# A nanobody interface on ribosomal protein uS8

The target was uS8, an RNA-binding protein of the small ribosomal subunit.

Target sequence: MVMTDPIADMLTRIRNANMVRHEKLEIPASKLKREIAEILKREGFIRDVEFVEDSKQGIIRVFLKYGQNNERVITGLKRISKPGLRVYAKSNEVPRVLNGLGIAIISTSQGVLTDKEARAKQAGGEVLAYVW

Starting nanobody sequence: QVQLVESGGGLVQPGGSLRLSCAASRSLSSLQFMGWYRQAPGKERESVASHGSAGRTWYADSVKGRFTISRDNAKNTVYLQMNSLKPEDTAVYYCTTQLYGSTPDSWGQGTQVTVSS

Co-folded model of the target and the binder:
């Protein structure tokens, strides 16, 4: 990867595709991006995710989710911890996004977790992003 | 400044139902996220349910399966349908608006719900 913030790139690609109501988008794969995509799926923000082999690192294919009248399920995505300005939270300081309507995605020693999962496992870590 | 007015509270027996209403002074389409909090005597306010975009909802574990939040944009009203009420649901219920990651931006005056035999 040659870009300075691959997670910000992933979030921007999702944001752009979501705003124009695309059915799907593709993102260059990495372990961390795959874990984030799986969270988005299990939390109901996207319809599905596929991991497609190619001659490089692979591709994450994200299938976006919309409500009636083509309403966006994902309303926003925000990169929190960035290269040059990292943001951490202890397990008892893990943020709650919109009372639980949204999620925080946290990189912990126990894996990449949501805010709810991190509190349940008493795990703190780097706050990667908010999604809502 | 948004004004929120709750109604529909009252006294009900255990197992009963109530529907709370929250009328907003502005269009709900400009109020992306709406919710309900409650405060029982001697306890802290707690979030009960929230309604967001595309029919997305959230419920506290204590009320899942019993309470349903909904909204009617034409009437600028958010509802909380409360079924299978228990004495522990006794509280003042507040309608709220909220920005992400913060405490509610606006609050209503509250409506009392009492569940007692």
């Amino acid at each position: 990867m040659v870009m300075t913030d691959p997670i910000a790139d992933m979030l921007t690609r999702i944001r752009n595709a979501n705003m124009v109501r695309h059915e799907k988008l593709e993102i260059p794969a990495s372990k961390l991006k795959r874990e984030i995509a799986e969270i988005l799926k299990r939390e109901g923000f996207i319809r599905d995710v596929e991991f497609v082999e190619d001659s490089k690192q692979g591709i994450i294919r994200v299938f976006l989710k919309y409500g009636q009248n083509n309403e966006r399920v994902i309303t926003g995505l925000k990169r929190i911890s960035k290269p040059g300005l990292r943001v951490y939270a202890k397990s008892n300081e893990v943020p709650r996004v919109l009372n639980g309507l949204g999620i925080a995605i946290i990189s912990t020693s126990q894996g990449v977790l949501t805010d709810k999962e991190a509190r349940a496992k008493q795990a703190g870590g780097e706050v990667l992003a908010y999604v809502w | 400044q948004v004004q929120l007015v709750e109604s529909g509270g009252g006294l009900v027996q255990p197992g009963g139902s109530l529907r709370l209403s929250c009328a907003a002074s502005r269009s709900l389409s400009s109020l992306q996220f709406m919710g309900w909090y409650r405060q029982a005597p001697g306890k802290e306010r707690e979030s009960v349910a929230s309604h967001g975009s595309a029919g997305r909802t959230w419920y506290a574990d204590s009320v899942k399966g019993r309470f349903t939040i909904s909204r009617d944009n034409a009437k600028n009203t958010v509802y909380l349908q409360m079924n299978s009420l228990k004495p522990e649901d006794t509280a003042v219920y507040y309608c709220t608006t909220q920005l992400y990651g913060s405490t509610p931006d606006s609050w209503g005056q509250g409506t009392q719900v009492t569940v007692s035999s």

The site on uS8 included a loop bearing L98, N99, G100 and L101, the strand residues E71, R72, V73, T75 and W132, and a patch around E43 and F45. The starting nanobody met it through CDR2, CDR1 and part of its framework. Residues are numbered sequentially along each chain, not by an antibody scheme.

All structures and binding effects described here were computed rather than measured. Each step was made from, and compared with, the best design so far, called the baseline.

## The CDR loops around target V73 and W132

In step 1, putting L99I into the binder left predicted affinity about the same. Neither leucine nor isoleucine at this CDR3 position made steady contact with the target, so the change in branching probably had little to act on. Leucine stayed.

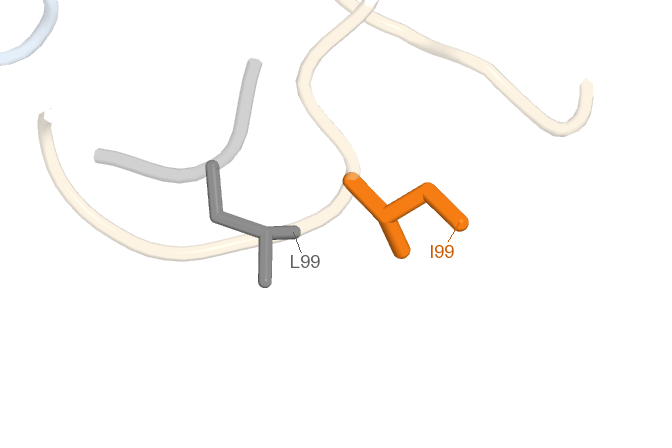
Binder L99I is shown with the old side chain gray and the new one orange, while target residues, blue in close-ups, are too distant to be drawn. Dashes in these pictures mark polar contacts in a single prediction; the description keeps to bonds found in a majority of the models.

When A54R was modeled in step 2, the complex was greatly destabilized. Binder A54, in CDR2, had nestled against target E71 and V73 while its backbone hydrogen-bonded to E71. The variant could not be placed reliably, suggesting that arginine was too long for this space, and alanine was kept.

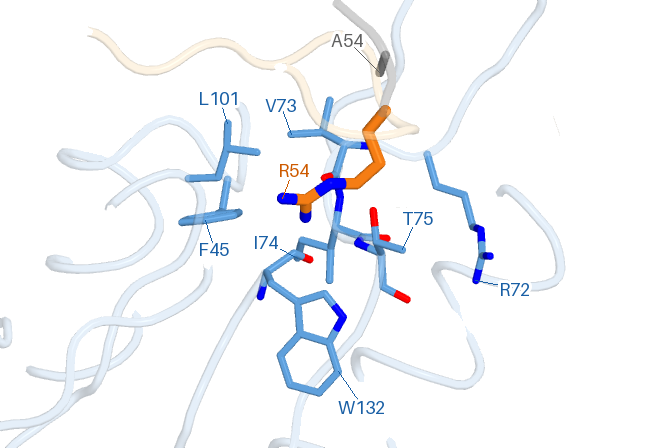
Binder A54R is laid onto the earlier pose near target F45, R72, V73 and L101.

In silico, the Y100P variant of step 3 was on par with the baseline. The binder's CDR3 tyrosine had no steady partner, whereas proline rested against target W132. Proline often pairs well with aromatic rings, but this contact brought no clear benefit and the substitution was not adopted.

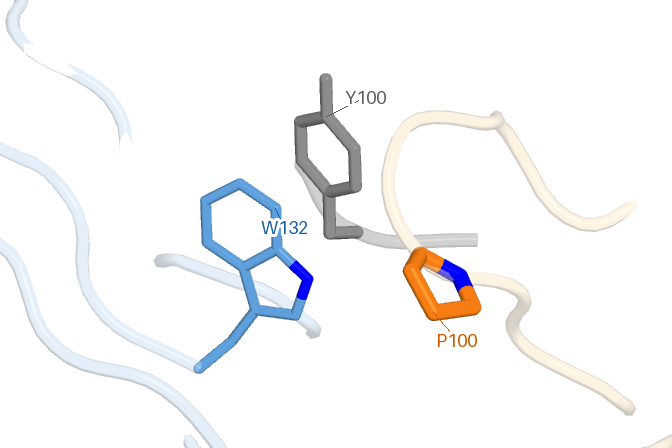
Binder Y100P is shown beside target W132.

Carrying F33G in step 4, the binder was predicted to be no different in strength from the baseline. Its CDR1 phenylalanine had lain against target T75, L98, L101 and W132, while glycine only grazed L101. Elsewhere, binder S50 gained hydrogen bonds to target N99 and binder W58 reached target R96, although other contacts disappeared, including the salt bridge from binder D61 to target K116. These gains and losses may have balanced. F33 remained.

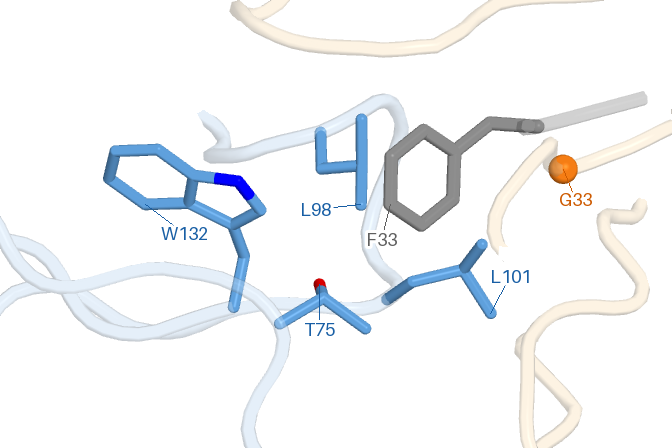
Binder F33G is shown with target T75, L98, L101 and W132.

When R56S went into the binder in step 5, predicted affinity fell sharply. This CDR2 arginine had hydrogen-bonded to the backbone of target E43 and L101 and leaned on F45 and V73. Serine, probably too short to bridge these groups, gave no dependable binding pose and was dropped.

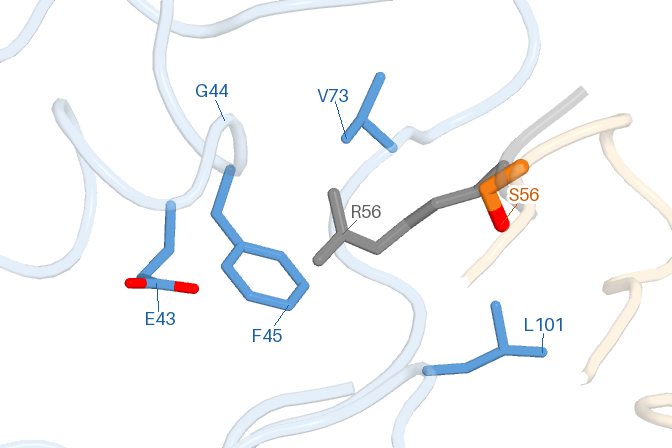
Binder R56S is shown with target E43, G44, F45, V73 and L101.

## Between the target's E71 strand and L98 loop

When S50N, S53T and P104R were modeled together in step 6, the complex was stabilized. In CDR2, binder N50 kept serine's contact with target L101 and added a hydrogen bond to the backbone of N99. Binder T53 preserved the hydrogen bond to the backbone of target R72 and added packing against E71 and T75. Position 104, in CDR3, had no steady target contact before or after.

Packing also shifted elsewhere. Binder Q32, W58 and Y100 met target L98, R96 and T75, respectively, while binder Y37 and S47 eased away from target N99, and binder A54 from target E71. No single substitution could be credited, and all three entered the new baseline.

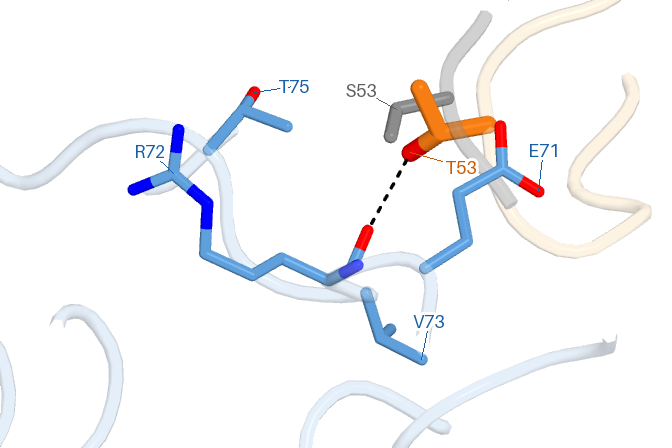
Binder S53T is shown with target E71, R72, V73 and T75.

In step 7, the G52L variant's computed affinity declined steeply. Binder G52, in CDR2, had only brushed target L101, and leucine left no convincing pose. Glycine may have been needed for its small size or its backbone flexibility, and it was retained.

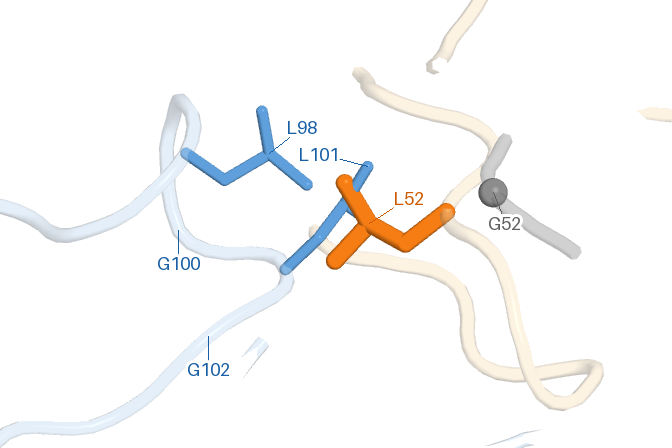
Binder G52L is laid onto the earlier pose beside target L98, G100, L101 and G102.

Carrying T53V in step 8, the binder was predicted to be weaker than the baseline. Valine resembles threonine in shape but lacks its hydroxyl. It still touched target E71 but lost both the T75 contact and the hydrogen bond to the R72 backbone, suggesting that the hydroxyl mattered. Valine was rejected.

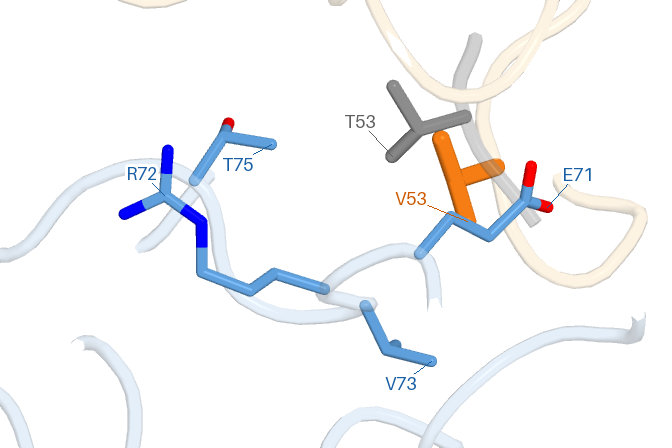
Binder T53V is shown with target E71, R72, V73 and T75.

When F33L was introduced in step 9, predicted affinity held. Leucine covered target L98 and L101, as phenylalanine had, and also reached N99, which lost its hydrogen bond to binder Y37. One hydrophobic side chain seemed to serve as well as the other, and the baseline stood.

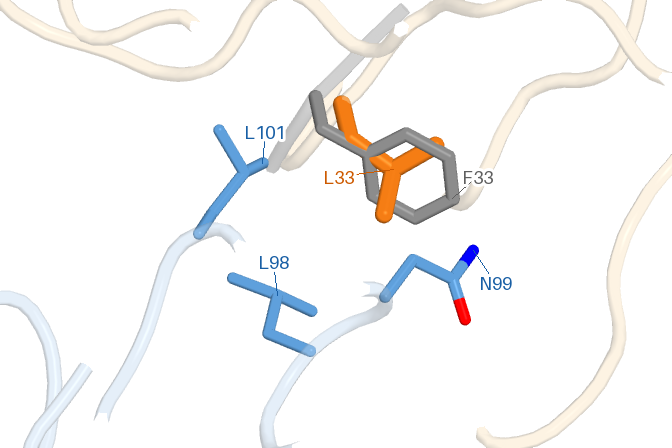
Binder F33L is shown with target L98, N99 and L101.

Modeling T53Y in step 10 strongly destabilized the complex. Binder T53 had fitted against target E71 and T75 while bonding to the R72 backbone, but the tyrosine variant had no reliable pose. Tyrosine carries its hydroxyl beyond a bulky ring, probably too far out to make the same bond. It was discarded.

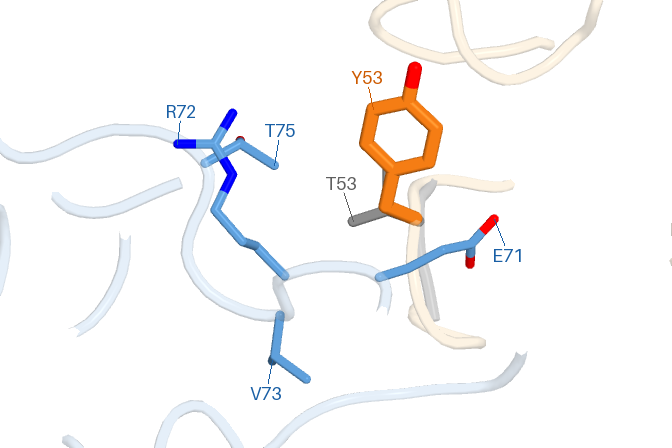
Binder T53Y is shown with target E71, R72, V73 and T75.

In silico, the Y100H variant of step 11 roughly matched the baseline. Binder Y100 had rested on target T75, which the smaller histidine only skimmed, and the hydrogen bond from binder Y37 to target N99 was lost. Neither contact appeared to contribute much. Tyrosine stayed.

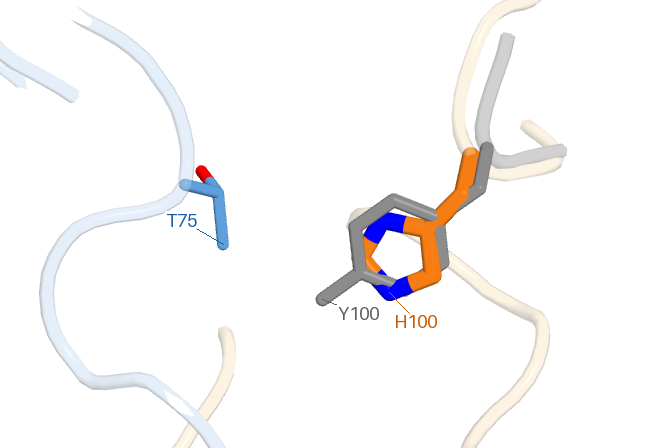
Binder Y100H is shown beside target T75.

Carrying Q98R in step 12, the binder was predicted to be stronger than the baseline. The CDR3 glutamine had made no steady contact, and arginine reached target L98 only lightly, while binder Y37 lost its hydrogen bond to target N99. These contacts did not explain the gain. R98 was carried forward.

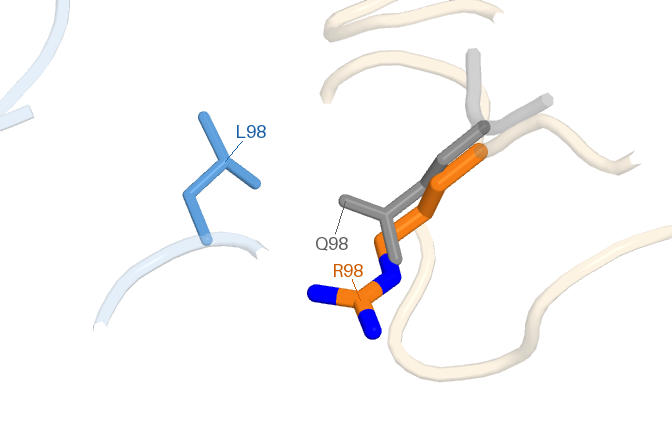
Binder Q98R is shown beside target L98.

## The surface around target L101

Putting F33L into this new baseline in step 13 left predicted affinity about level. Phenylalanine had contacted target L98, N99 and L101, and leucine kept the contacts with L98 and L101. As with the earlier substitutions here, the aromatic ring seemed dispensable, but removing it offered no advantage and F33 remained.

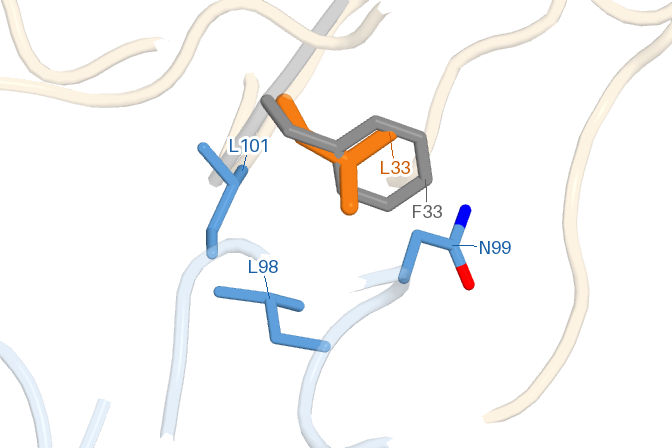
Binder F33L is shown against target L98, N99 and L101.

When H51M was modeled in step 14, the complex was essentially unaffected. Histidine and methionine at this CDR2 position each made only glancing contact with target L101, probably too little for the more hydrophobic side chain to help. Histidine was kept.

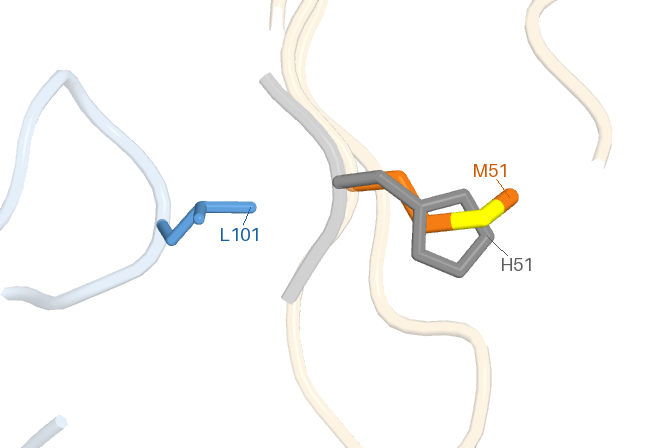
Binder H51M is shown beside target L101.

In step 15, the W58V variant's computed affinity declined relative to the baseline. The broad ring of binder W58, in CDR2, had spanned target R96, G100 and L101. Valine kept the latter two contacts but fell short of R96. Tryptophan can stack favorably against arginine, so that loss plausibly explained the decline. W58 stayed.

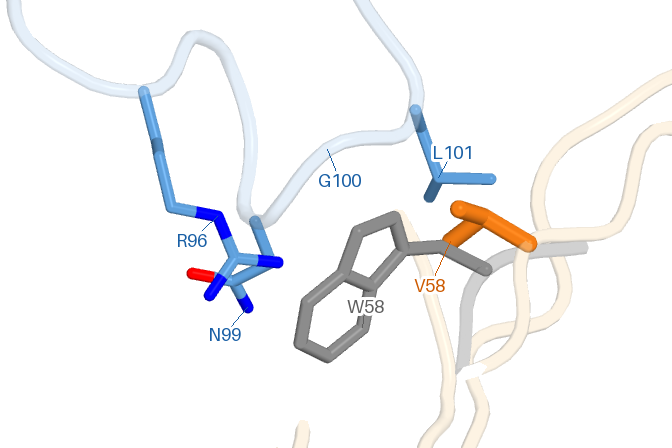
Binder W58V is shown with target R96, N99, G100 and L101.

## CDR2 and the target backbone

Carrying N50S, T53S and R98Q in step 16, the binder was predicted to be weaker than the baseline. Binder S50, like asparagine, touched target L101 and bonded to the N99 backbone. Binder S53 kept its bond to the target R72 backbone and traded packing against E71 and T75 for a hydrogen bond to E71. Binder Q98 lost arginine's light touch on target L98, while binder Y37 regained its hydrogen bond and packing with target N99. The contacts identified no clear culprit, and the combination was rejected.

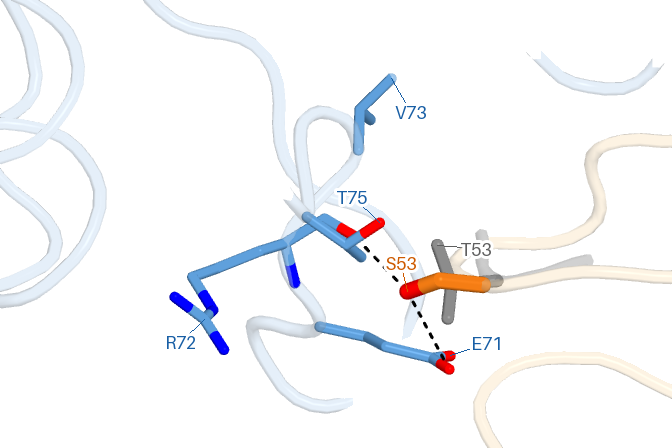
Binder T53S is shown with target E71, R72, V73 and T75.

When T53S alone went into the binder in step 17, predicted affinity rose, and this variant became the baseline. Serine again hydrogen-bonded to both target E71 and the R72 backbone. The added bond apparently outweighed the loss of threonine's packing and of the contact between binder F33 and target L101. This suggested that the decline in step 16 came from N50S, R98Q or both, and that the gain in step 6 owed more to S50N or P104R than to S53T.

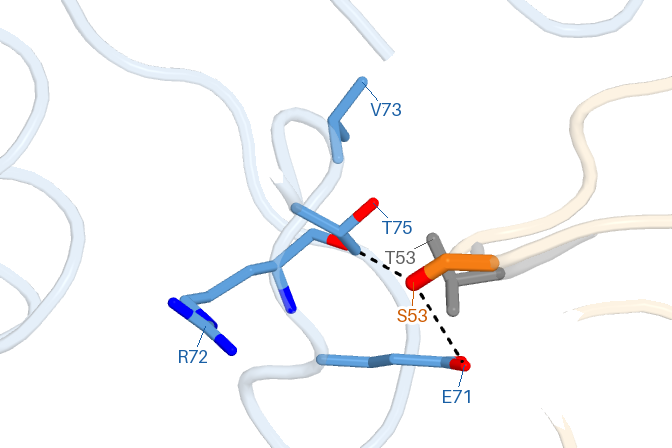
Binder T53S is shown beside target E71, R72, V73 and T75.

When R56M was modeled in step 18, the complex was severely destabilized. Binder R56 had lain against target F45 and bonded to the backbone of E43 and L101, whereas the variant had no trustworthy pose. Methionine is long and flexible, but its side chain cannot donate hydrogen bonds. Together with R56S, this suggested that the position needed both reach and a hydrogen-bonding tip. Arginine was retained.

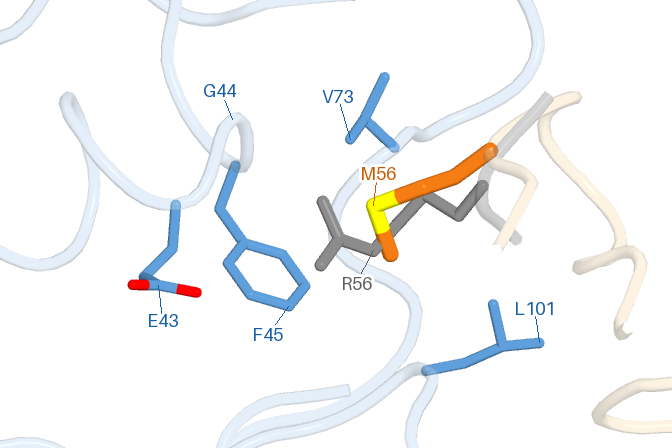
Binder R56M is shown with target E43, G44, F45, V73 and L101.

## The interface as a whole

The best design was that of step 17, which differed from the start by S50N, Q98R and P104R, with position 53 back at serine. It was predicted to bind far better than the starting nanobody, although confidence in its modeled interface was only moderate.

Final nanobody sequence: QVQLVESGGGLVQPGGSLRLSCAASRSLSSLQFMGWYRQAPGKERESVANHGSAGRTWYADSVKGRFTISRDNAKNTVYLQMNSLKPEDTAVYYCTTRLYGSTRDSWGQGTQVTVSS

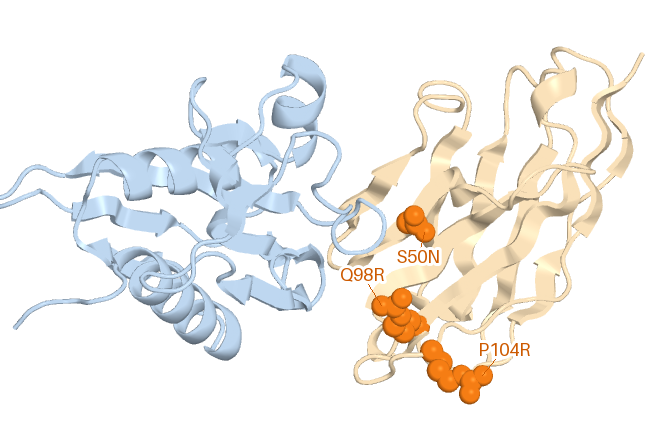
The final complex is shown with the target pale blue, the binder pale orange and the side chains changed by S50N, Q98R and P104R as orange spheres.

The predictions favored an interface carried by the binder's CDR2. Position 56 called for arginine to reach the backbone of target E43 and L101, and position 58 for a broad aromatic ring across target R96, G100 and L101. Position 53 called for a small hydroxyl-bearing side chain, preferably serine, to bond with target E71 and R72. Glycine at 52 and alanine at 54 appeared to let the loop sit close to the target.

Arginine was also favored at binder position 98, for reasons the contacts left unclear. Binder N50, which bonded to the target N99 backbone, and R104 belonged to a favorable combination but were never tested singly. Binder positions 33, 51, 99 and 100 tolerated the substitutions tried without benefiting. The predictions argued against bulky side chains at binder positions 52, 53 and 54, removing the hydroxyl at 53, shrinking W58, and replacing R56 with a short or purely hydrophobic side chain.